# Mutating a minibinder against a bacterial lysozyme inhibitor

The starting design, a 92-residue minibinder, laid two helices across the strands and adjoining loops of a bacterial C-type lysozyme inhibitor domain-containing protein.

Target sequence: MLKTIPILLAFGLISGPALAAQMEMSCENPRREYLATFDETTNTFKVQAEGADSFYIIKRIEDDGNGLILRGKTIKGGPDFAAYLGAKKRIEFIDGGEVIQTDPCK

Starting binder sequence: SEETLETAYQILQMLRNILRFNGGALSRSRLNDARELLKELDDIYEEEAEEDEEEEEEASGSGDESFSFADIRAEAAELREILEEIEAAESQ

The two are predicted to dock like this:
């Protein structure tokens, strides 16, 4: 009878500090509050507003020394966006190269 | 519909990331995200697909598209099968 003895349990790919696989912000504009979640592992940016989930399209990820900046397009037909996940958390909405709205986040 | 095709391709990329790459670990939240993304692709197909399937791809002849709705649909179907296998394994 053979025992399955060599359990080379990979120590610990369990690094608790990698909690930043998802980065969630609570954002607001004059009309409502909403949640914005960046999942770094899946490269998705989800916005939960008015009882519905929407996924923004990430075109670029930058780091300007203050934290990550996600840039891309909102839902079909919407403006471009820039989401700042660092110290000054916010989402800027961009039309024609101009920021037309900035939603603060925390 | 060129913008729509690009949007569909980007959705496919998110599905790939969830179901094939970048984590292996599939939480309930990520599986739900995959379902929502597949539904969004289905909505795009319904808006774009009016012709029969026996109609060949548009004979525009330029041949510079490296992807098409048919290509995206085919891969999304494979990814849907992966999702369904994961769900079936959970019910076992």
């Amino acid at each position: 009878m053979l025992k399955t003895i060599p359990i080379l349990l990979a120590f610990g790919l369990i690094s608790g500090p990698a909690l930043a696989a998802q980065m969630e912000m609570s954002c607001e504009n004059p009309r409502r509050e909403y949640l914005a979640t960046f999942d770094e592992t899946t490269n998705t940016f989800k916005v939960q507003a008015e009882g519905a989930d929407s996924f923004y399209i990430i075109k670029r990820i930058e780091d300007d020394g203050n934290g990550l900046i996600l840039r891309g397009k909102t839902i079909k037909g919407g403006p471009d966006f820039a989401a700042y996940l660092g110290a000054k958390k916010r989402i800027e909405f961009i039309d024609g190269g101009e920021v037309i709205q900035t939603d603060p986040c925390k | 519909s060129e913008e729509t095709l690009e949007t569909a391709y980007q959705i496919l990329q998110m599905l790939r990331n969830i179901l094939r790459f970048n984590g292996g670990a599939l939480s309930r939240s990520r599986l739900n995200d995959a379902r929502e993304l597949l539904k969004e692709l289905d909505d795009i197909y319904e808006e774009e697909a009016e012709e029969d399937e026996e109609e060949e791809e548009e004979a525009s002849g330029s041949g510079d598209e490296s992807f098409s709705f048919a290509d995206i649909r085919a891969e999304a179907a494979e990814l849907r099968e992966i999702l369904e296998e994961i769900e079936a394994a959970e019910s076992q």

Helix 1 reached from the target's Lys59 and Ile57 to its loop residue Thr42. Helix 2 covered target Phe55 and formed salt bridges with target Asp39 and Lys46. Residues below belong to the binder unless marked as the target's. All structures and binding outcomes were computed, and none was measured.

## Round 1: E6V/Q10I

On helix 1, Glu6 formed a salt bridge with target Lys59, and Gln10 rested against target Ile57. The double mutation came out far behind in the prediction, with no reliable pose. Losing the charge pair may have cost more than the added hydrophobic surface could return.

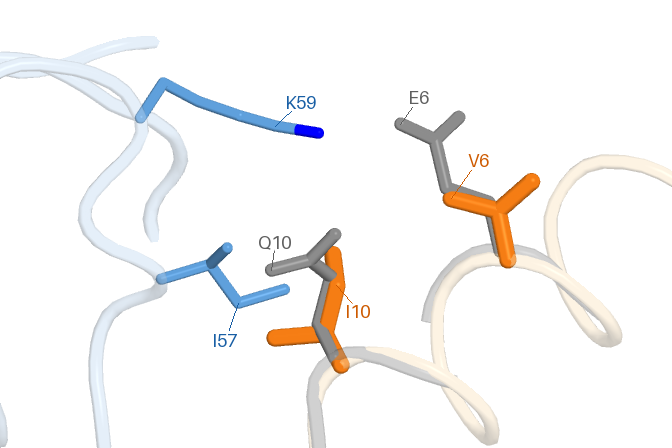
E6V/Q10I overlaid on the earlier pose near target Ile57 and Lys59, with old side chains gray, new ones orange and target residues blue. In every panel, a dashed line is a polar contact in that particular model; the text follows the consensus of the predictions, so the two can differ.

## Round 2: L37K

Leu37, on helix 2, lay against target Phe55. Lysine there was expected to hurt badly. The binder could not be placed with confidence, probably because a charged group suits that aromatic surface poorly.

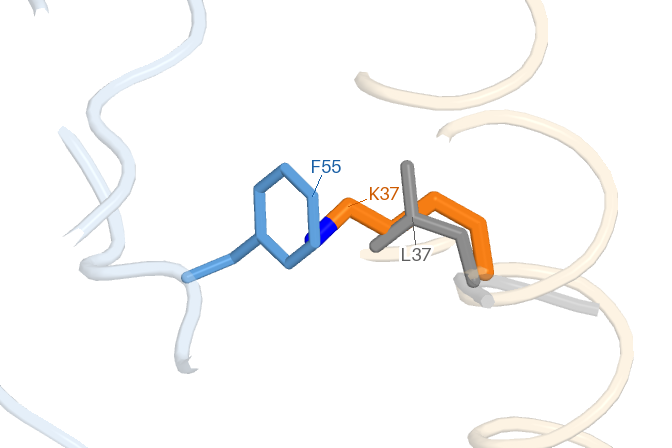
L37K overlaid on the earlier pose beside target Phe55.

## Round 3: S29E/D33V

Ser29 grazed target Lys46, while Asp33 paired with that lysine and touched target Phe55, close to the like charge of target Asp53. The variant fell far behind in the prediction and had no dependable pose. The lost salt bridge may have outweighed any relief from repulsion.

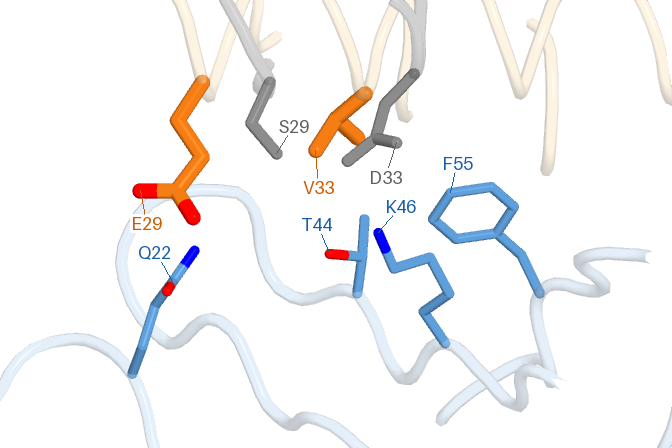
S29E/D33V near target Thr44, Lys46 and Phe55.

## Round 4: E3D/L37A/E40F

Glu3 brushed target Lys73 and Gly77, Leu37 contacted target Phe55, and Glu40 just reached target Lys76. Together the mutations were expected to hurt greatly, and no clear pose emerged. Alanine may have been too small to cover the aromatic ring, though its effect was not isolated.

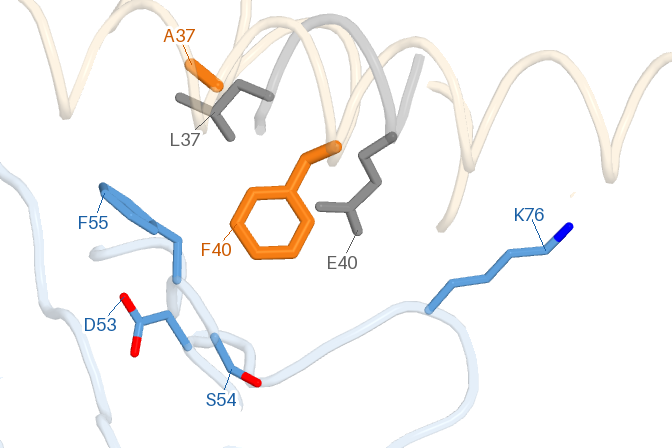
L37A and E40F near target Asp53, Phe55 and Lys76.

## Round 5: R30A/L37E

On helix 2, Arg30 paired with target Asp39 and leaned on target Thr41 and Thr42, while Leu37 met target Phe55. The prediction put this variant far behind, its placement uncertain. Removing a salt bridge and charging a hydrophobic contact could each have contributed.

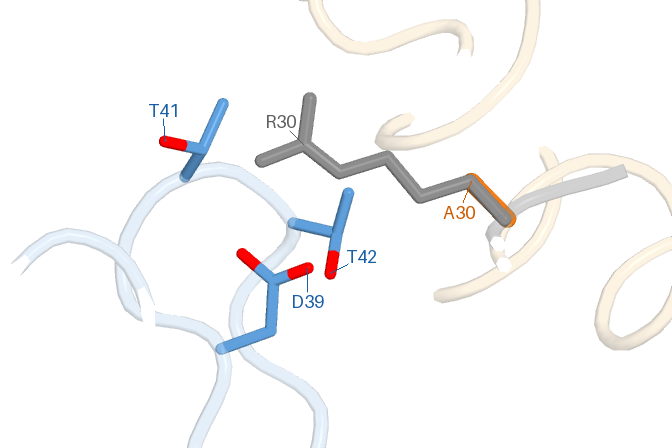
R30A overlaid on the earlier pose near target Asp39, Thr41 and Thr42.

## Round 6: N17E

Asn17, on helix 1, touched target Thr42 and hydrogen-bonded to its backbone. This single mutation was expected to hurt severely, leaving no trustworthy pose. Glutamate is longer and lacks the amide's hydrogen-bond donor, so it probably could not keep that bond.

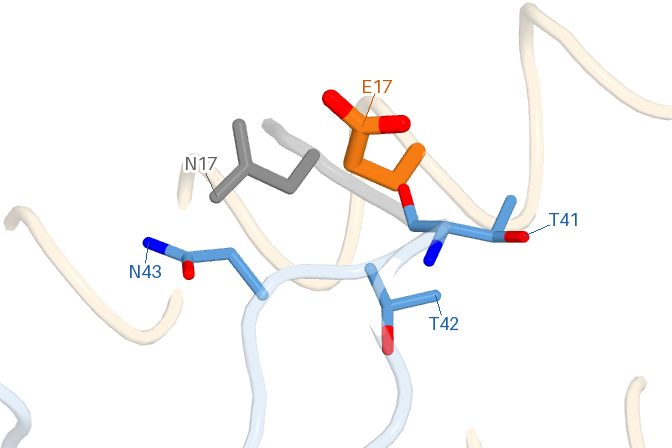
N17E beside target Thr41, Thr42 and Asn43.

## Round 7: R30Y/I44Q

Arg30 bridged to target Asp39, whereas Ile44, farther along helix 2, had no steady partner. The pair came out far behind in the prediction, without a settled pose. Tyrosine's inability to replace the positive charge was a plausible cause.

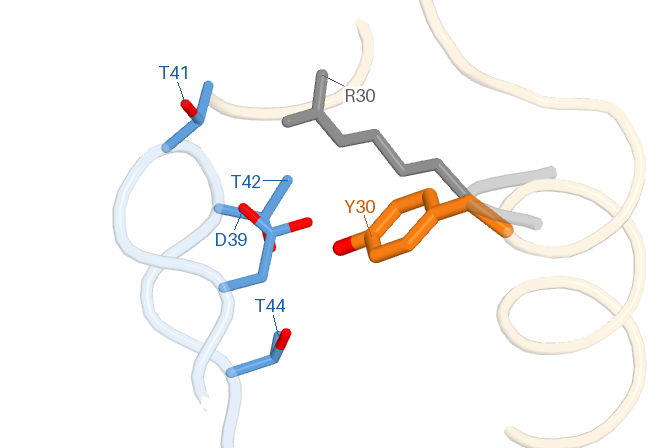
R30Y overlaid on the earlier pose near target Asp39, Thr41 and Thr42.

## Round 8: E6Q/R30H/I44A

Glu6 and Arg30 formed salt bridges with target Lys59 and Asp39, respectively, and Ile44 made no lasting contact. The combination was expected to hurt, so the starting design remained the best so far. In a shifted pose, Gln6 lost steady contact, while His30 hydrogen-bonded to target Asp39 and touched target Thr42. That bond likely made up only partly for the lost charge pairs.

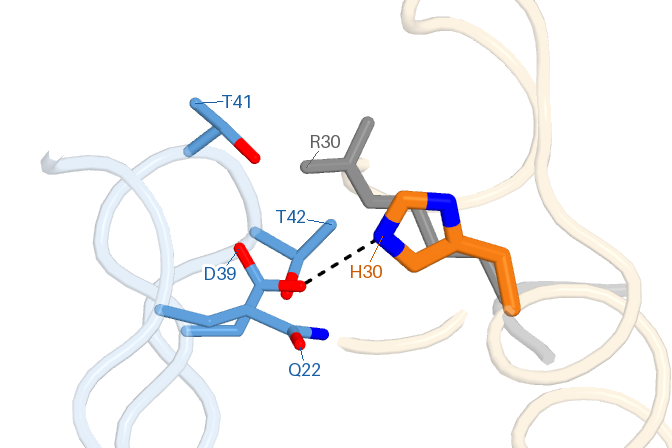
R30H near target Asp39, Thr41 and Thr42.

## Round 9: T7D/E40Q

Thr7, on helix 1, skimmed target Ile57, and Glu40, on helix 2, lightly touched target Lys76. This variant came out ahead in the prediction, and both mutations were carried forward.

The pose shifted. Asp7 lay against target Ile57 and formed salt bridges with target Lys59 and Lys73, while Gln40 contacted target Phe55 and hydrogen-bonded to its backbone. Phe21, Glu36 and Glu47 gained contacts with target Thr41, Asp53 and Lys76, respectively, and Arg30 left target Thr42. Both the acid between two lysines and the amide at the strand's backbone may have helped.

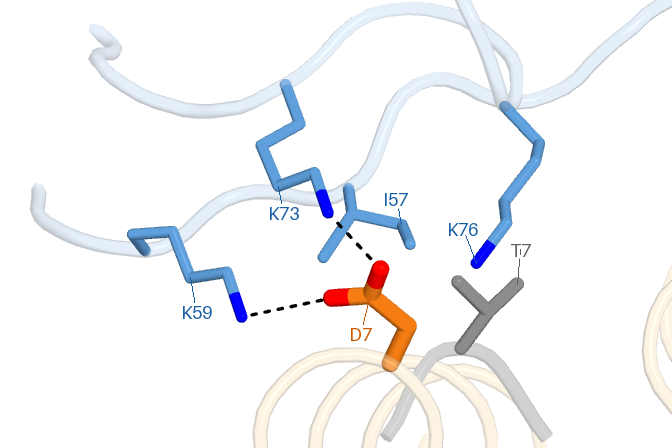
T7D among target Ile57, Lys59, Lys73 and Lys76.

## Round 10: T4M/D7Y/R30F

Thr4 had no regular partner, Asp7 bridged target Lys59 and Lys73, and Arg30 paired with target Asp39. Against the new best design, the mutations were expected to hurt heavily. No reliable pose was found, plausibly because the aromatic replacements removed salt bridges from both helices.

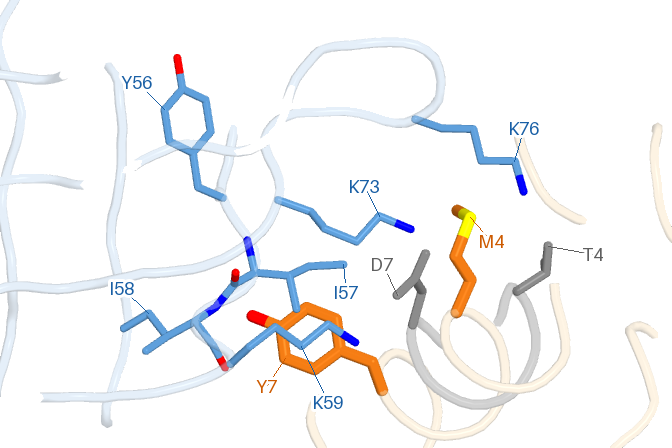
T4M and D7Y overlaid on the earlier pose near target Ile57, Lys59, Lys73 and Lys76.

## Round 11: D7T/Q40F

Asp7 engaged target Lys59 and Lys73, and Gln40 bonded to the backbone of target Phe55. Replacing both left the design behind in the prediction. Thr7 only grazed target Ile57, and Phe40 touched target Phe55 without the hydrogen bond. Glu36 and Glu47 lost contacts, although Arg30 regained target Thr41 and Thr42. Packing apparently did not compensate for the lost polar interactions.

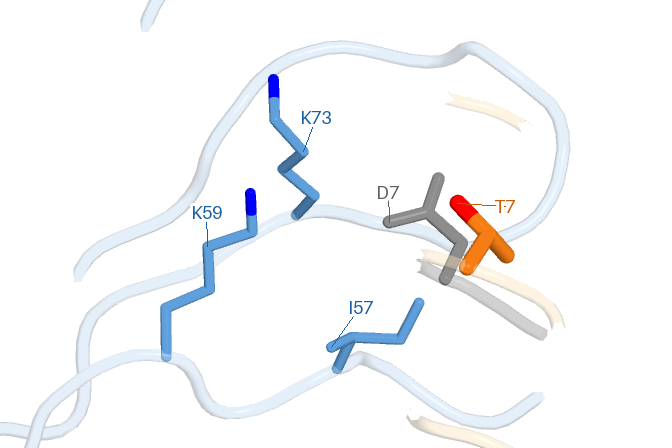
D7T near target Ile57, Lys59 and Lys73.

## Round 12: L37E

Leu37 still sat against target Phe55. Glutamate, now tried alone, was expected to hurt badly and gave no convincing pose. With both charges faring poorly, this position appeared to need a hydrophobic side chain.

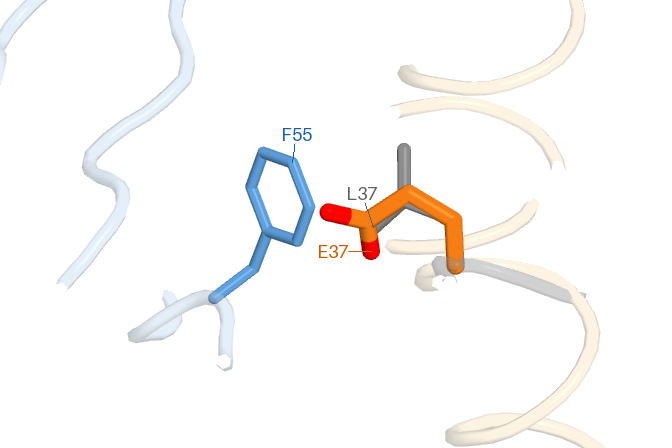
L37E overlaid on the earlier pose beside target Phe55.

## Round 13: E3Y/I18Y/Q40F

Glu3 now paired with target Lys73, Ile18 touched target Thr42, and Gln40 bonded to target Phe55. The variant came out behind in the prediction. Tyr3 contacted target Lys76 and hydrogen-bonded to its backbone, Tyr18 met target Thr42 and Thr44, and Phe40 merely brushed target Phe55, Ile57 and Ile75. These contacts seemingly did not repay the loss of Glu3's salt bridge and Gln40's bond.

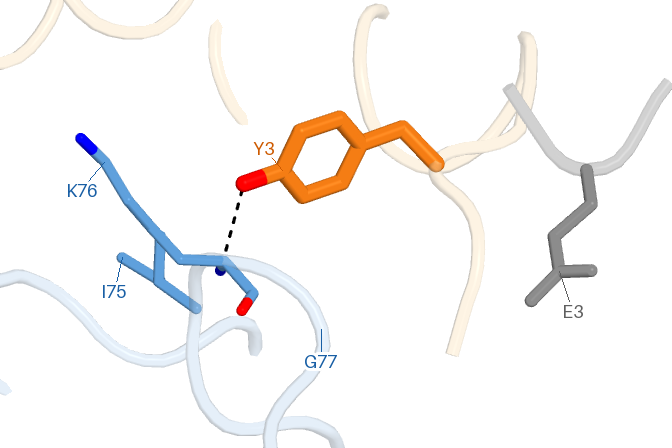
E3Y near target Ile75, Lys76 and Gly77, with the old binder overlaid on the new pose.

## Round 14: F21T/D33M

Phe21, in the loop after helix 1, rested on target Thr41, while Asp33 paired with target Lys46 and touched target Phe55. The mutations were expected to hurt greatly, and the pose was uncertain. As in round 3, losing the Asp33 salt bridge was a likely contributor.

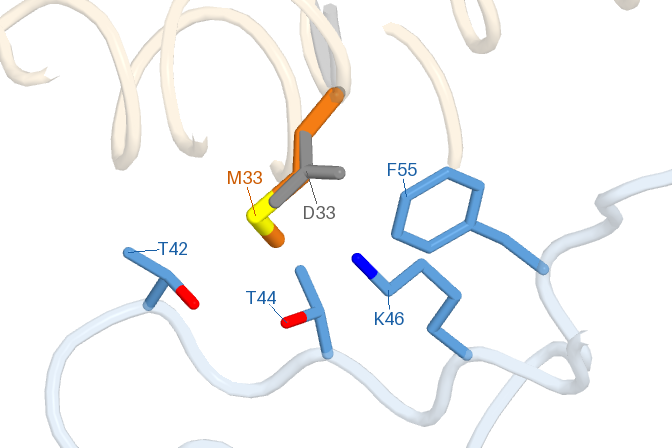
D33M near target Thr44, Lys46 and Phe55.

## Round 15: N17D/R30L/Q40N

Asn17 and Gln40 bonded to the target backbone at Thr42 and Phe55, and Arg30 paired with target Asp39. This set landed far behind in the prediction, with no dependable placement. All three interactions may have suffered, since aspartate lacks the amide donor, leucine is uncharged and asparagine is shorter than glutamine.

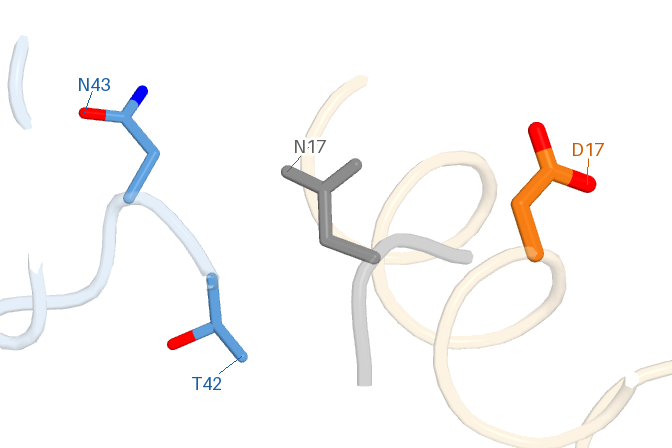
N17D overlaid on the earlier pose beside target Thr42 and Asn43.

## Round 16: E36V

Glu36, on helix 2, lay against target Asp53 and Phe55. Valine was expected to help and was kept. It touched the same residues, so the gain probably came from removing a negative charge beside the aspartate and offering the ring a nonpolar neighbor.

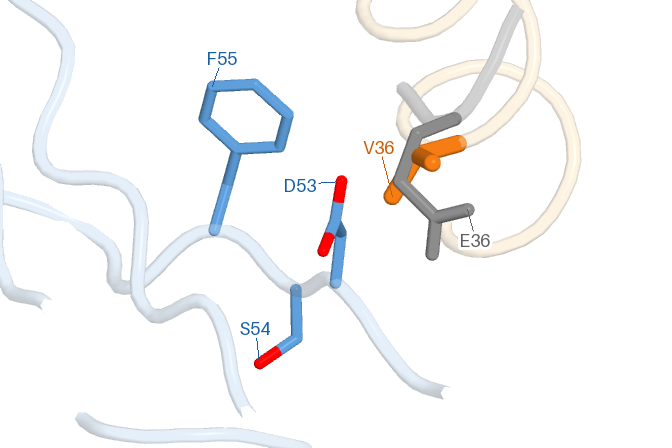
E36V beside target Asp53, Ser54 and Phe55.

## Round 17: F21A/E58S

Phe21 contacted target Thr41, and the loop residue Glu58 had no steady partner. The variant came out about level in the prediction and was not adopted. Ala21 only skimmed target Thr41 and Thr42, suggesting that the ring was dispensable and that D33M had mattered more in round 14.

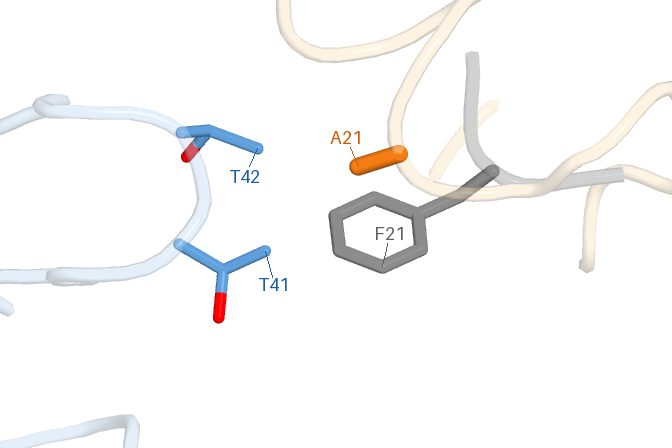
F21A beside target Thr41 and Thr42.

## Round 18: Q10D/L26P/A59E

Gln10 rested on target Ile57, while the loop residues Leu26 and Ala59 made no lasting target contact. The trio came out ahead in the prediction and became part of the best design so far. Asp10 kept the contact and added a salt bridge with target Lys59, and Arg30 regained target Thr41 and Thr42. The new charge pair was a plausible cause, though the loop mutations may have acted indirectly.

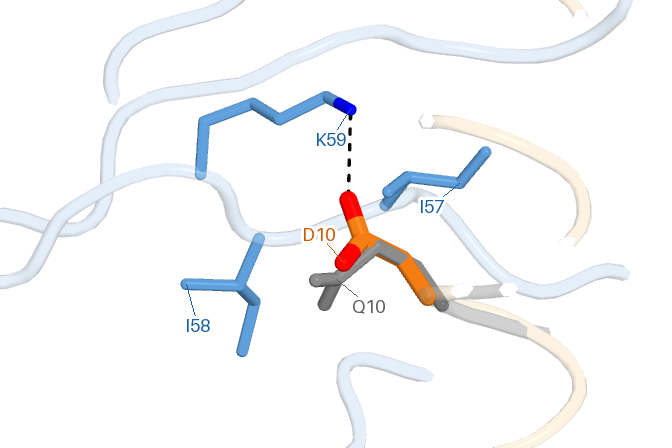
Q10D near target Ile57, Ile58 and Lys59.

## Round 19: D7Y/I18Y/V36E

Asp7 bridged target Lys59 and Lys73, Ile18 touched target Thr42, and Val36 met target Asp53 and Phe55. The combination was expected to hurt severely and was dropped. In a shifted pose, Tyr7 lay against target Ile57, Ile75 and Lys76, Tyr18 hydrogen-bonded to target Thr44, and Glu36 kept only target Phe55. Glu6 gained a salt bridge with target Lys59, but those at positions 7 and 30 disappeared, which probably outweighed the new contacts.

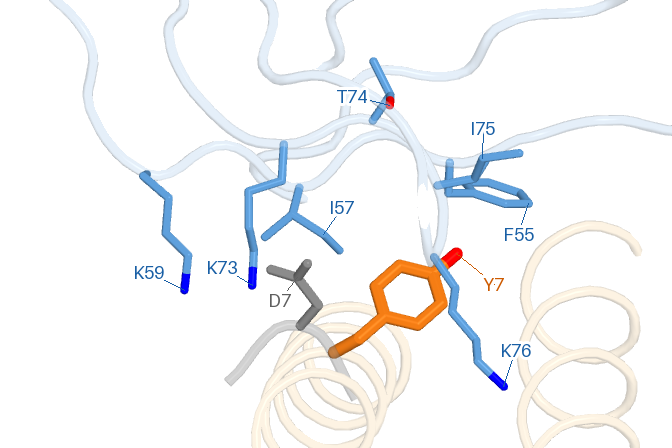
D7Y near target Ile57, Lys59, Lys73, Ile75 and Lys76.

## The final design and what the target favors

The best design overall came from round 18. It carried T7D/Q10D/L26P/E36V/E40Q/A59E and came out far ahead of the start in the prediction, with a confidently modelled interface.

Final binder sequence: SEETLEDAYDILQMLRNILRFNGGAPSRSRLNDARVLLKQLDDIYEEEAEEDEEEEEEESGSGDESFSFADIRAEAAELREILEEIEAAESQ

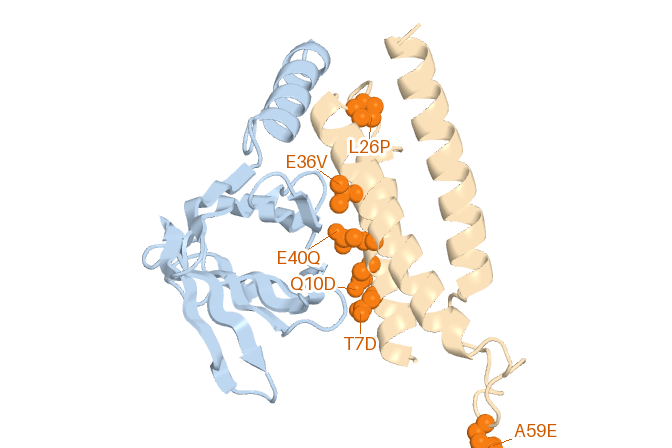
The final complex, with the target pale blue, the binder pale orange and side chains changed from the start as orange spheres.

On helix 1, the predictions favored acids at positions 3, 7 and 10, facing target Lys59 and Lys73. Hydrophobic Ile11, Met14 and Ile18 covered target Ile57, Thr44 and Thr42, though none was tested alone. Position 17 favored asparagine, whose amide bonded to the backbone of target Thr42.

On helix 2, they favored nonpolar Val36 and Leu37 against target Phe55, both supported by single mutations. Polar partners flanked this patch: Arg30 for target Asp39, Asp33 for target Lys46 and Gln40 for the backbone of target Phe55. Evidence for those three came only from combined mutations.

The predictions disfavored either charge at position 37, glutamate at 17 or 36, and combinations that traded salt bridges or backbone hydrogen bonds for aromatic bulk.